# Side-chain changes in a minibinder against a DUF3024 protein

Our target is a bacterial DUF3024 domain-containing protein.

Target sequence: MALSEFEIKRIEKAGTVFLSEHRPPPEIRSKLDIGWRLENQSVYIFETRPIWNEPSQYHDLDIAKATFVLKHGVWKIYWMKRDLKWHSYEPKSQVKTIEQVFKVVTEDQYGCFFG

Starting minibinder: SLLELMQDFFANGGAKIGFDEFIRRVREAYKNYSLRIQLRIARVIFEDVAESLIRALLAGEISKEEFERKLGNATKQFEKVKKYWEEEIRKENQ

Backbone model:
């Protein structure tokens, strides 16, 4: 089941607030930036860093994923472990709202998302 | 610049400016940013210094012993920095 237009606009608003509060200063963005994207029913949060030997080129490193499960009306939260696979975020594996997703990732209580 | 000061702090293991002055300068410069962002900035600068040390080793500009010493000192300073900001974040959330 696809997300409704209302739900998509809510996600976009929450993502805009997230960026306004959590993007680094402009002078740092060439070394580290942060972003989010929506793909299907999943919101990804990622860091952008320059490529080692190509400093004008950047790569995105996905650090968090939250998938909306329509049946239960919840977001399931995942993090990227060193094995480069998505794992359930056991400290808080689901939340009710997209705003709570961004809050959980931002707080990063155990250093799983940002290290 | 502040970025150069931060790089020097990690590269010199806190020998030129001390830990307290480093914290003060970063907190003041980025006071309008959350503590999480301030910590992330310090982390990326530490990582830049670690990368520069790796490049110097591979280029033969420093010995393996000098590399290990400098990286160890930079790492010790970053662990103190991380502990400081994590405690400040904890206090803010109470």
């Amino acid at each position: 089941m696809a997300l409704s237009e209302f739900e998509i606009k809510r996600i976009e608003k929450a993502g805009t607030v997230f960026l306004s509060e959590h993007r680094p200063p402009p002078e740092i963005r060439s070394k580290l930036d942060i972003g989010w994207r929506l793909e299907n029913q999943s919101v990804y949060i990622f860091e952008t860093r320059p490529i080692w030997n190509e400093p004008s080129q950047y790569h995105d490193l996905d650090i968090a994923k939250a998938t909306f499960v329509l049946k239960h009306g919840v977001w399931k939260i995942y993090w990227m472990k060193r094995d480069l696979k998505w794992h359930s975020y056991e400290p808080k594996s689901q939340v009710k709202t997209i705003e709570q997703v961004f809050k959980v990732v931002t707080e990063d209580q155990y250093g799983c998302f940002f290290g | 610049s502040l970025l150069e000061l931060m790089q020097d702090f990690f590269a010199n293991g806190g020998a030129k400016i001390g830990f307290d002055e480093f914290i003060r300068r970063v907190r003041e410069a980025y006071k309008n940013y959350s503590l999480r962002i301030q910590l992330r900035i310090a982390r990326v600068i530490f990582e830049d210094v670690a990368e520069s040390l790796i490049r110097a080793l591979l280029a033969g500009e420093i010995s393996k012993e000098e590399f290990e010493r400098k990286l160890g000192n930079a790492t010790k300073q970053f662990e103190k920095v991380k502990k400081y900001w994590e405690e400040e974040i904890r206090k803010e959330n109470q």

The structures and binding effects that follow were computed, not measured, and they could be mistaken.

## 1. R40->H

Let's begin in the binder's third helix with R40->H, where arginine had rested against the target's F114. The mutant was expected to be a stronger binder, and it became the parent, the design on which we built next.

Histidine kept that contact, packed against target E47, and formed hydrogen bonds to E47 and the F114 backbone. Binder R43 also gained a hydrogen bond to the backbone of target G115. A compact polar ring probably fitted this spot better than a long, flexible chain.

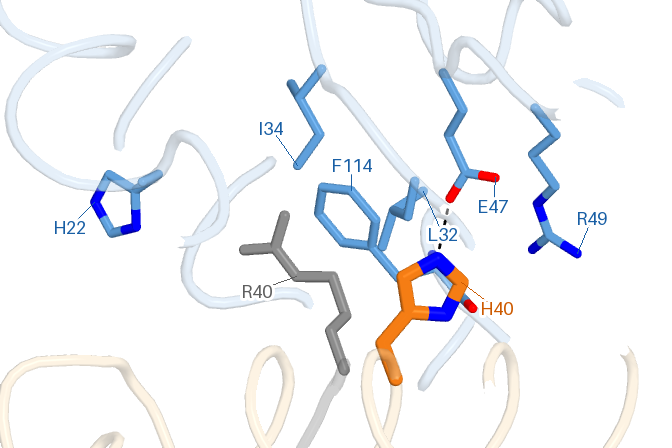
R40->H near target E47, R49 and F114, with the old side chain in gray, the new one in orange and target residues in blue. These views use one predicted model apiece and draw its polar contacts as dashes; the text goes by what most predictions agree on, which may be fewer bonds.

## 2. Q7->H

In the first helix, Q7->H replaced a glutamine that only grazed the target's K31. We got what was expected to be a weaker binder, so glutamine stayed. Histidine found no lasting partner, although binder Y33 picked up target P24 and binder N93 reached target Q109. These contacts did not explain the decline.

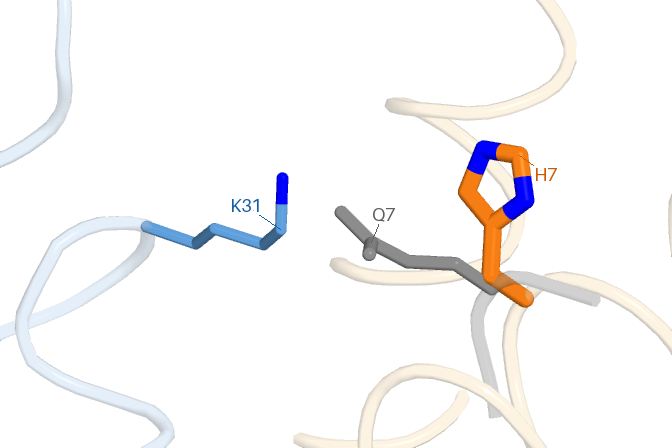
Q7->H beside target K31.

## 3. R43->L

Back in the third helix, R43->L changed the arginine that hydrogen-bonded to the backbone of target G115. The prediction was a weaker binder, and we kept arginine.

Leucine made no steady contact, and binder I37 lost its packing against target F114. A hydrocarbon side chain cannot donate a hydrogen bond, so the missing link to the backbone was a likely cause.

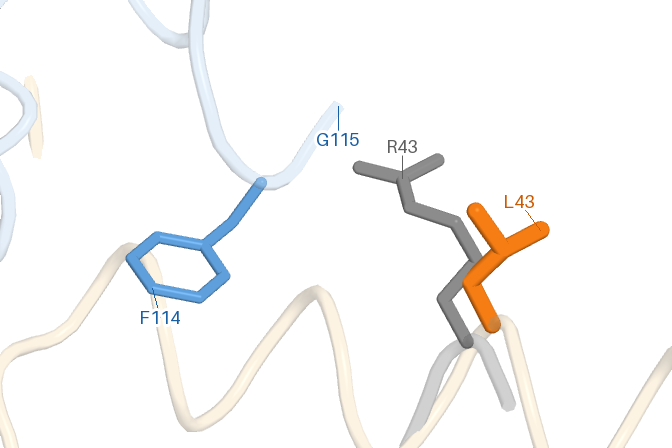
R43->L with target F114 and G115.

## 4. L3->Y

L3->Y exchanged a first-helix leucine that lay against the target's I28 and K31. This mutant was expected to be a far weaker binder and was set aside.

Tyrosine touched the same two residues, but binder Y30 lost target I28 and binder I45 lost target K31. New hydrogen bonds, from binder H40 to target R49 and binder E51 to target W52, apparently could not compensate. The larger ring may have disturbed the packing around it.

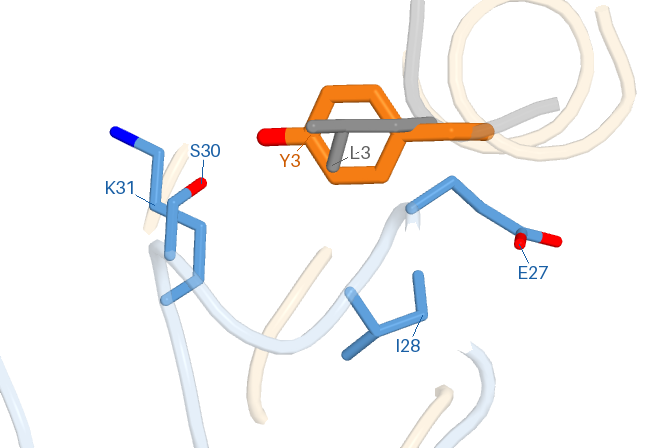
L3->Y among target E27, I28, S30 and K31.

## 5. I41->R

Now consider I41->R, in the third helix, where isoleucine packed against the target's I28. A far weaker binder was expected, and the parent stood.

The mutant could not be placed on the target with confidence, so we had no new contacts to interpret. Plausibly, a long, charged side chain was a poor match for a hydrophobic contact, since burying a charge without a partner is costly.

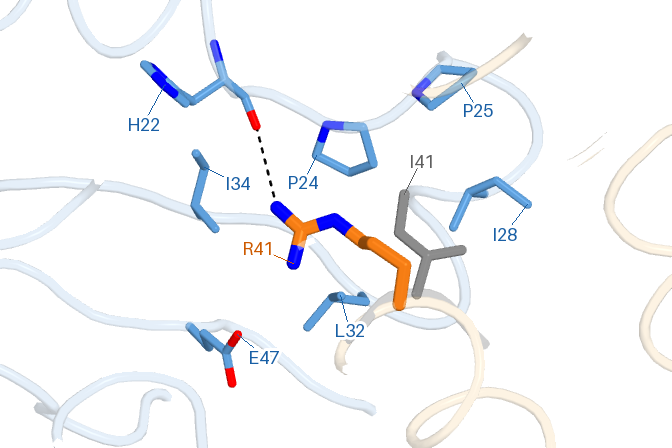
I41->R with target P24, P25, I28 and L32.

## 6. I45->Q

One helical turn along, I45->Q replaced an isoleucine that leaned on the target's K31. The result was expected to be a weaker binder, so we retained isoleucine.

Glutamine merely brushed target I28. Other contacts shifted both ways: binder R36 gained a salt bridge to target D108, for example, while binder Y33 and R36 lost hydrogen bonds to the target backbone at R23 and Q109. Lysine has a long hydrocarbon stem, which probably suited a nonpolar neighbor better than an amide.

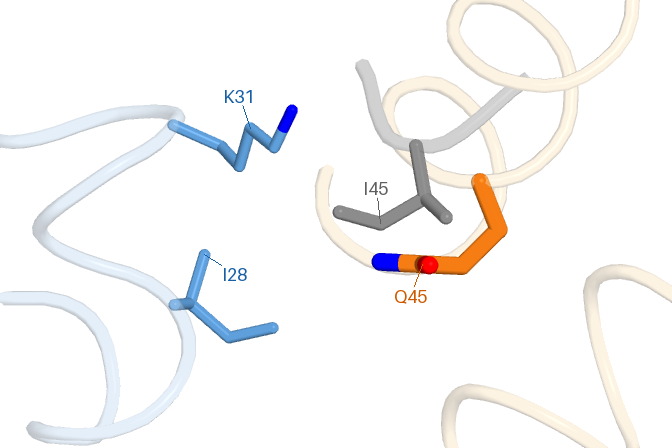
I45->Q beside target I28 and K31.

## 7. Y30->L

Y30->L took us to the second helix, where tyrosine packed against the target's P25 and I28 and hydrogen-bonded to its E27. This mutant was expected to be a far stronger binder, and it became the parent.

Leucine kept only the P25 contact. Elsewhere, binder L2 gained target I28, binder Y33 gained target P24, and binder I37 moved from target F114 to H22. Perhaps the smaller side chain let its neighbors settle around this part of the target. Notice that the contacts at position 30 alone would have misled us.

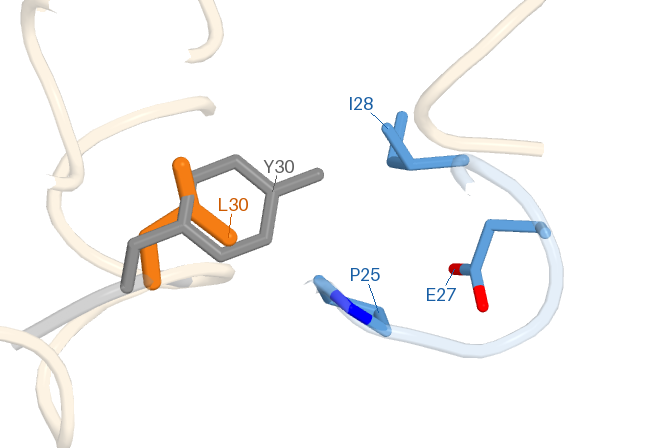
Y30->L with target P25, E27 and I28.

## 8. D48->W

D48->W changed a third-helix aspartate that both touched the target's K31 and formed a salt bridge with it. The mutant was expected to bind about as well as the parent, which we kept.

Tryptophan lay against target K31, P50 and P55, while binder L3 traded target K31 for E27. The broader packing may have offset the lost charge pair.

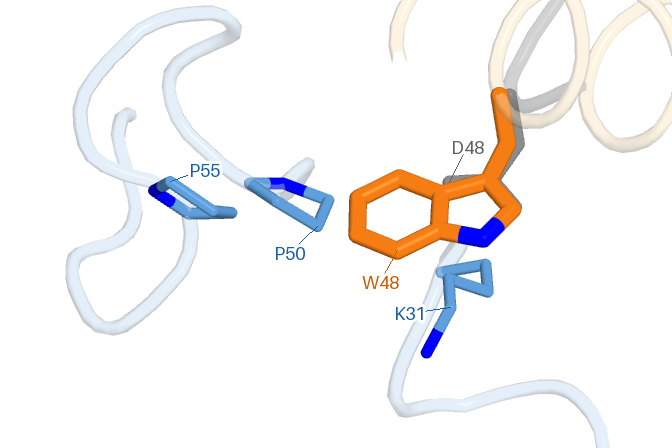
D48->W among target K31, P50 and P55.

## 9. I37->F

Earlier in the same helix, I37->F replaced an isoleucine that rested on the target's H22. Here the expectation was a stronger binder, and we carried the change forward.

Phenylalanine reached target P24, I34 and F114, and the neighboring binder R36 added packing against target Y110 and G111. The aromatic ring seemed to span a hydrophobic patch that isoleucine was too short to cover.

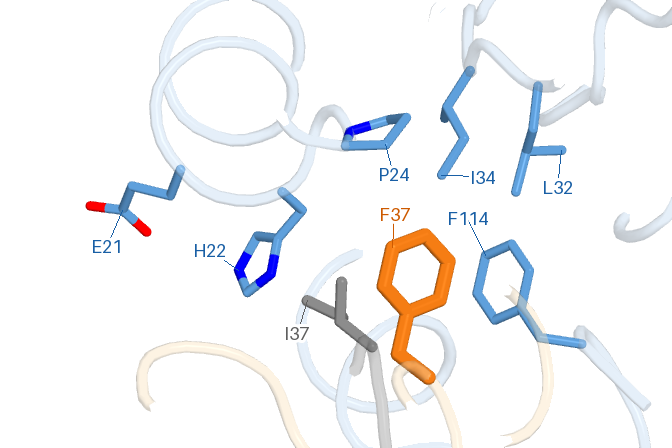
I37->F with target H22, P24, I34 and F114.

## 10. I41->R

I41->R came up again, now in a parent carrying L30 and F37, with the isoleucine still against the target's I28. The mutant was expected to be a far weaker binder and was dropped.

Once more, no reliable bound arrangement emerged. Seeing this in two backgrounds supported the inference that the site could not accommodate arginine's charge, its length, or both.

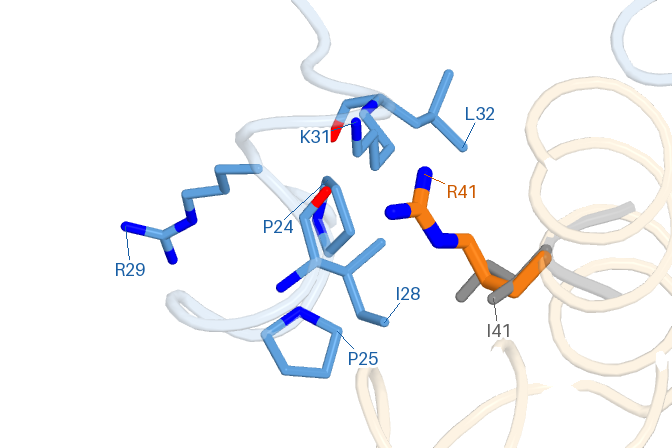
I41->R laid onto the parent's pose, with target P24, P25, I28, K31 and L32.

## 11. S1->N

At the binder's amino terminus, S1->N altered a serine in only glancing contact with the target's E27. Predicted binding was essentially unchanged, and serine stayed.

Asparagine likewise just skimmed E27, and the backbone of binder L2 lost its hydrogen bond to that residue. This tip of the chain probably contributed little with either polar side chain.

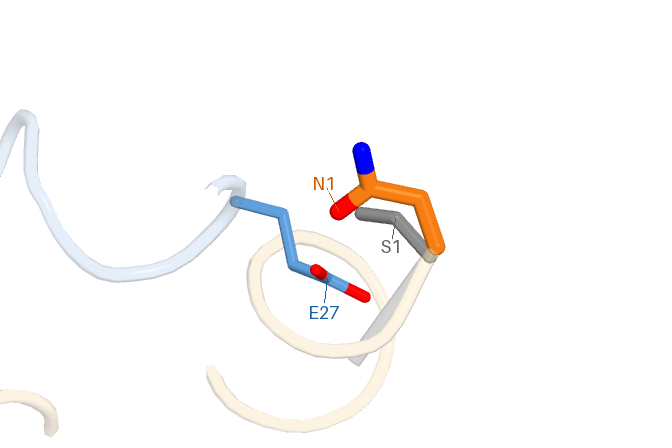
S1->N beside target E27.

## 12. E51->I

E51->I replaced a third-helix glutamate that lay against the target's W52. The mutant was expected to be a comparable binder, so the parent remained.

Isoleucine also packed against W52, but binder R55 and L58 lost their contacts with that tryptophan. Meanwhile, binder L3 gained target E27 and binder V44 gained target K31. The gains and losses may simply have cancelled.

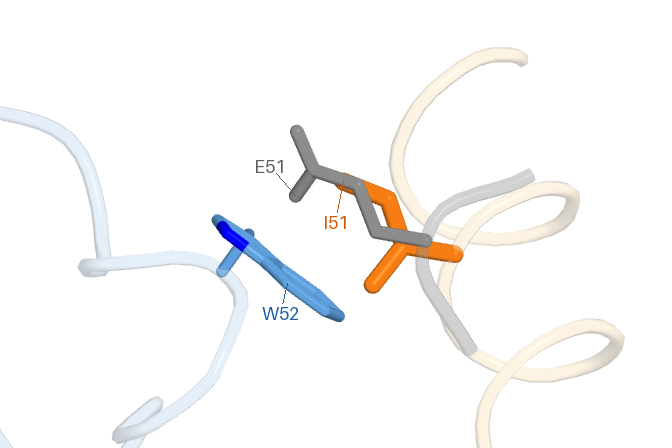
E51->I beside target W52.

## 13. R36->D

R36->D reversed a charge near the start of the third helix. Arginine had stretched along the target loop from D108 to G111, hydrogen-bonding to the backbone of D108 and Q109. A weaker binder was predicted, and we kept arginine.

Aspartate made only faint contact with target E107, D108 and G111. It lacked arginine's reach and hydrogen-bond donors, and the two acidic residues probably repelled it.

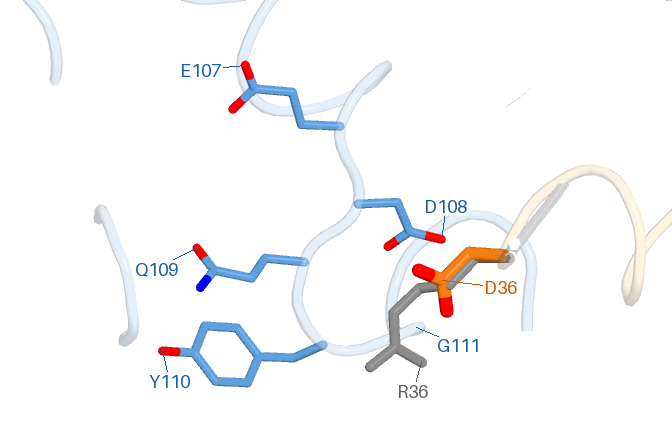
R36->D with target E107, D108, Q109, Y110 and G111.

## 14. A59->K

Far along the third helix, A59->K changed an alanine with no regular partner on the target. The mutant was expected to be neither a stronger nor a weaker binder, and it was not adopted. Lysine found no partner either, presumably because this position lay outside the interface.

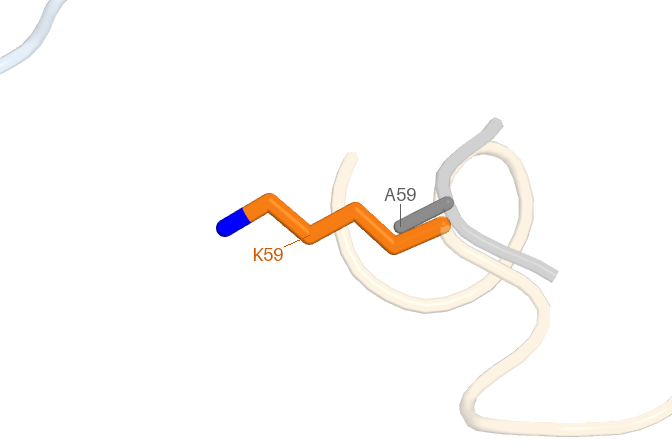
A59->K, with no target residue near enough to be drawn.

## 15. Y33->A

Y33->A fell in the loop between the binder's second and third helices. Tyrosine had covered the target's R23, P24 and P25 and hydrogen-bonded to the R23 backbone. This was expected to be a weaker binder, so tyrosine stayed.

Alanine held none of those contacts, and binder L58 lost target W52, although binder F37 gained target L32 and binder V44 gained target K31. Aromatic rings pack well against prolines, and a methyl group probably could not replace that surface or the hydrogen bond.

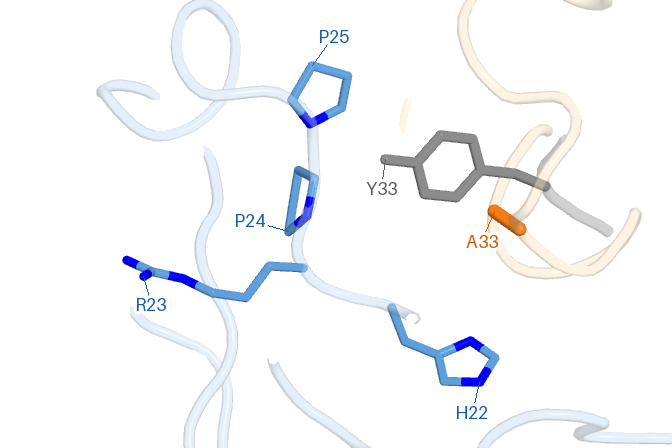
Y33->A with target H22, R23, P24 and P25.

## 16. E4->A

In the first helix, E4->A trimmed a glutamate that made no sustained contact with the target. Binding was expected to stay about level, and we kept the parent. Alanine was equally uninvolved, while binder R55 gained packing against target W52. The charge at position 4 seemed to matter little.

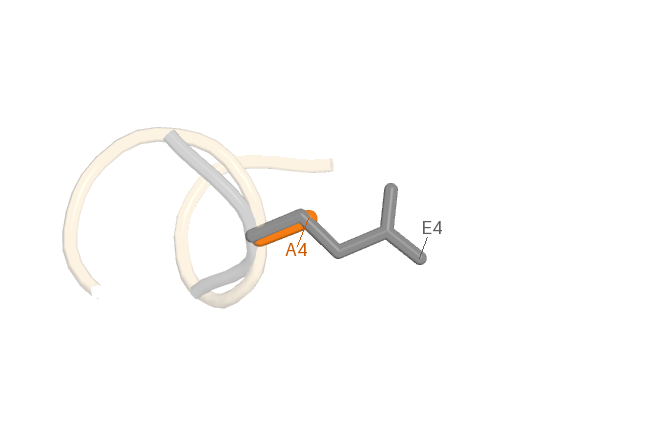
E4->A, with no target residue within drawing range.

## What the predictions favored

The best design of the series was mutant 9, which carried Y30->L/I37->F/R40->H. It was expected to be a far stronger binder than the start, and its interface was modelled with confidence.

Final sequence: SLLELMQDFFANGGAKIGFDEFIRRVREALKNYSLRFQLHIARVIFEDVAESLIRALLAGEISKEEFERKLGNATKQFEKVKKYWEEEIRKENQ

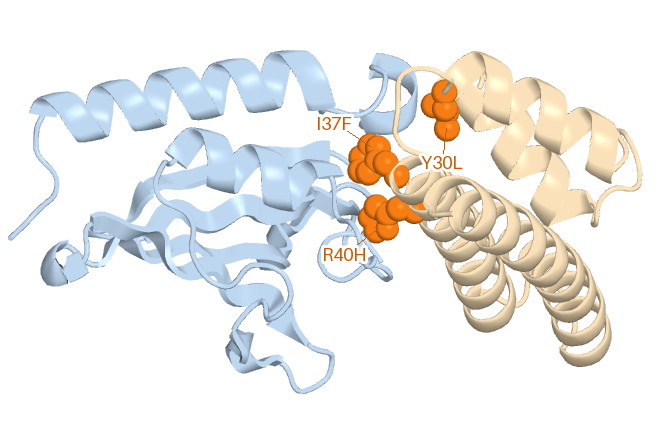
The final complex, with the target in pale blue, the binder in pale orange and side chains that differ from the start as orange spheres.

So what did this target want? The predictions favored hydrophobic side chains of the right size: binder F37 against target P24, I34 and F114, and binder L3, I41 and I45 over target I28 and K31. Along the target's R23 to P25 loop, they favored the ring of binder Y33, with leucine at binder position 30.

They also favored hydrogen-bonding side chains that could reach the target's backbone. Binder H40 engaged target F114 as well as E47, binder R36 held target D108 and Q109, and binder R43, which reached target G115 in an earlier parent, was preferred to leucine. Binder positions 48 and 51 touched the target but tolerated the replacements tried, as did the peripheral positions 1, 4 and 59. The salt bridge from binder E47 to target R49 went untested.

Above all, the predictions argued against arginine at binder position 41 and tyrosine at 3 or 30. They also disfavored aspartate at 36, glutamine at 45, alanine at 33 and histidine at 7.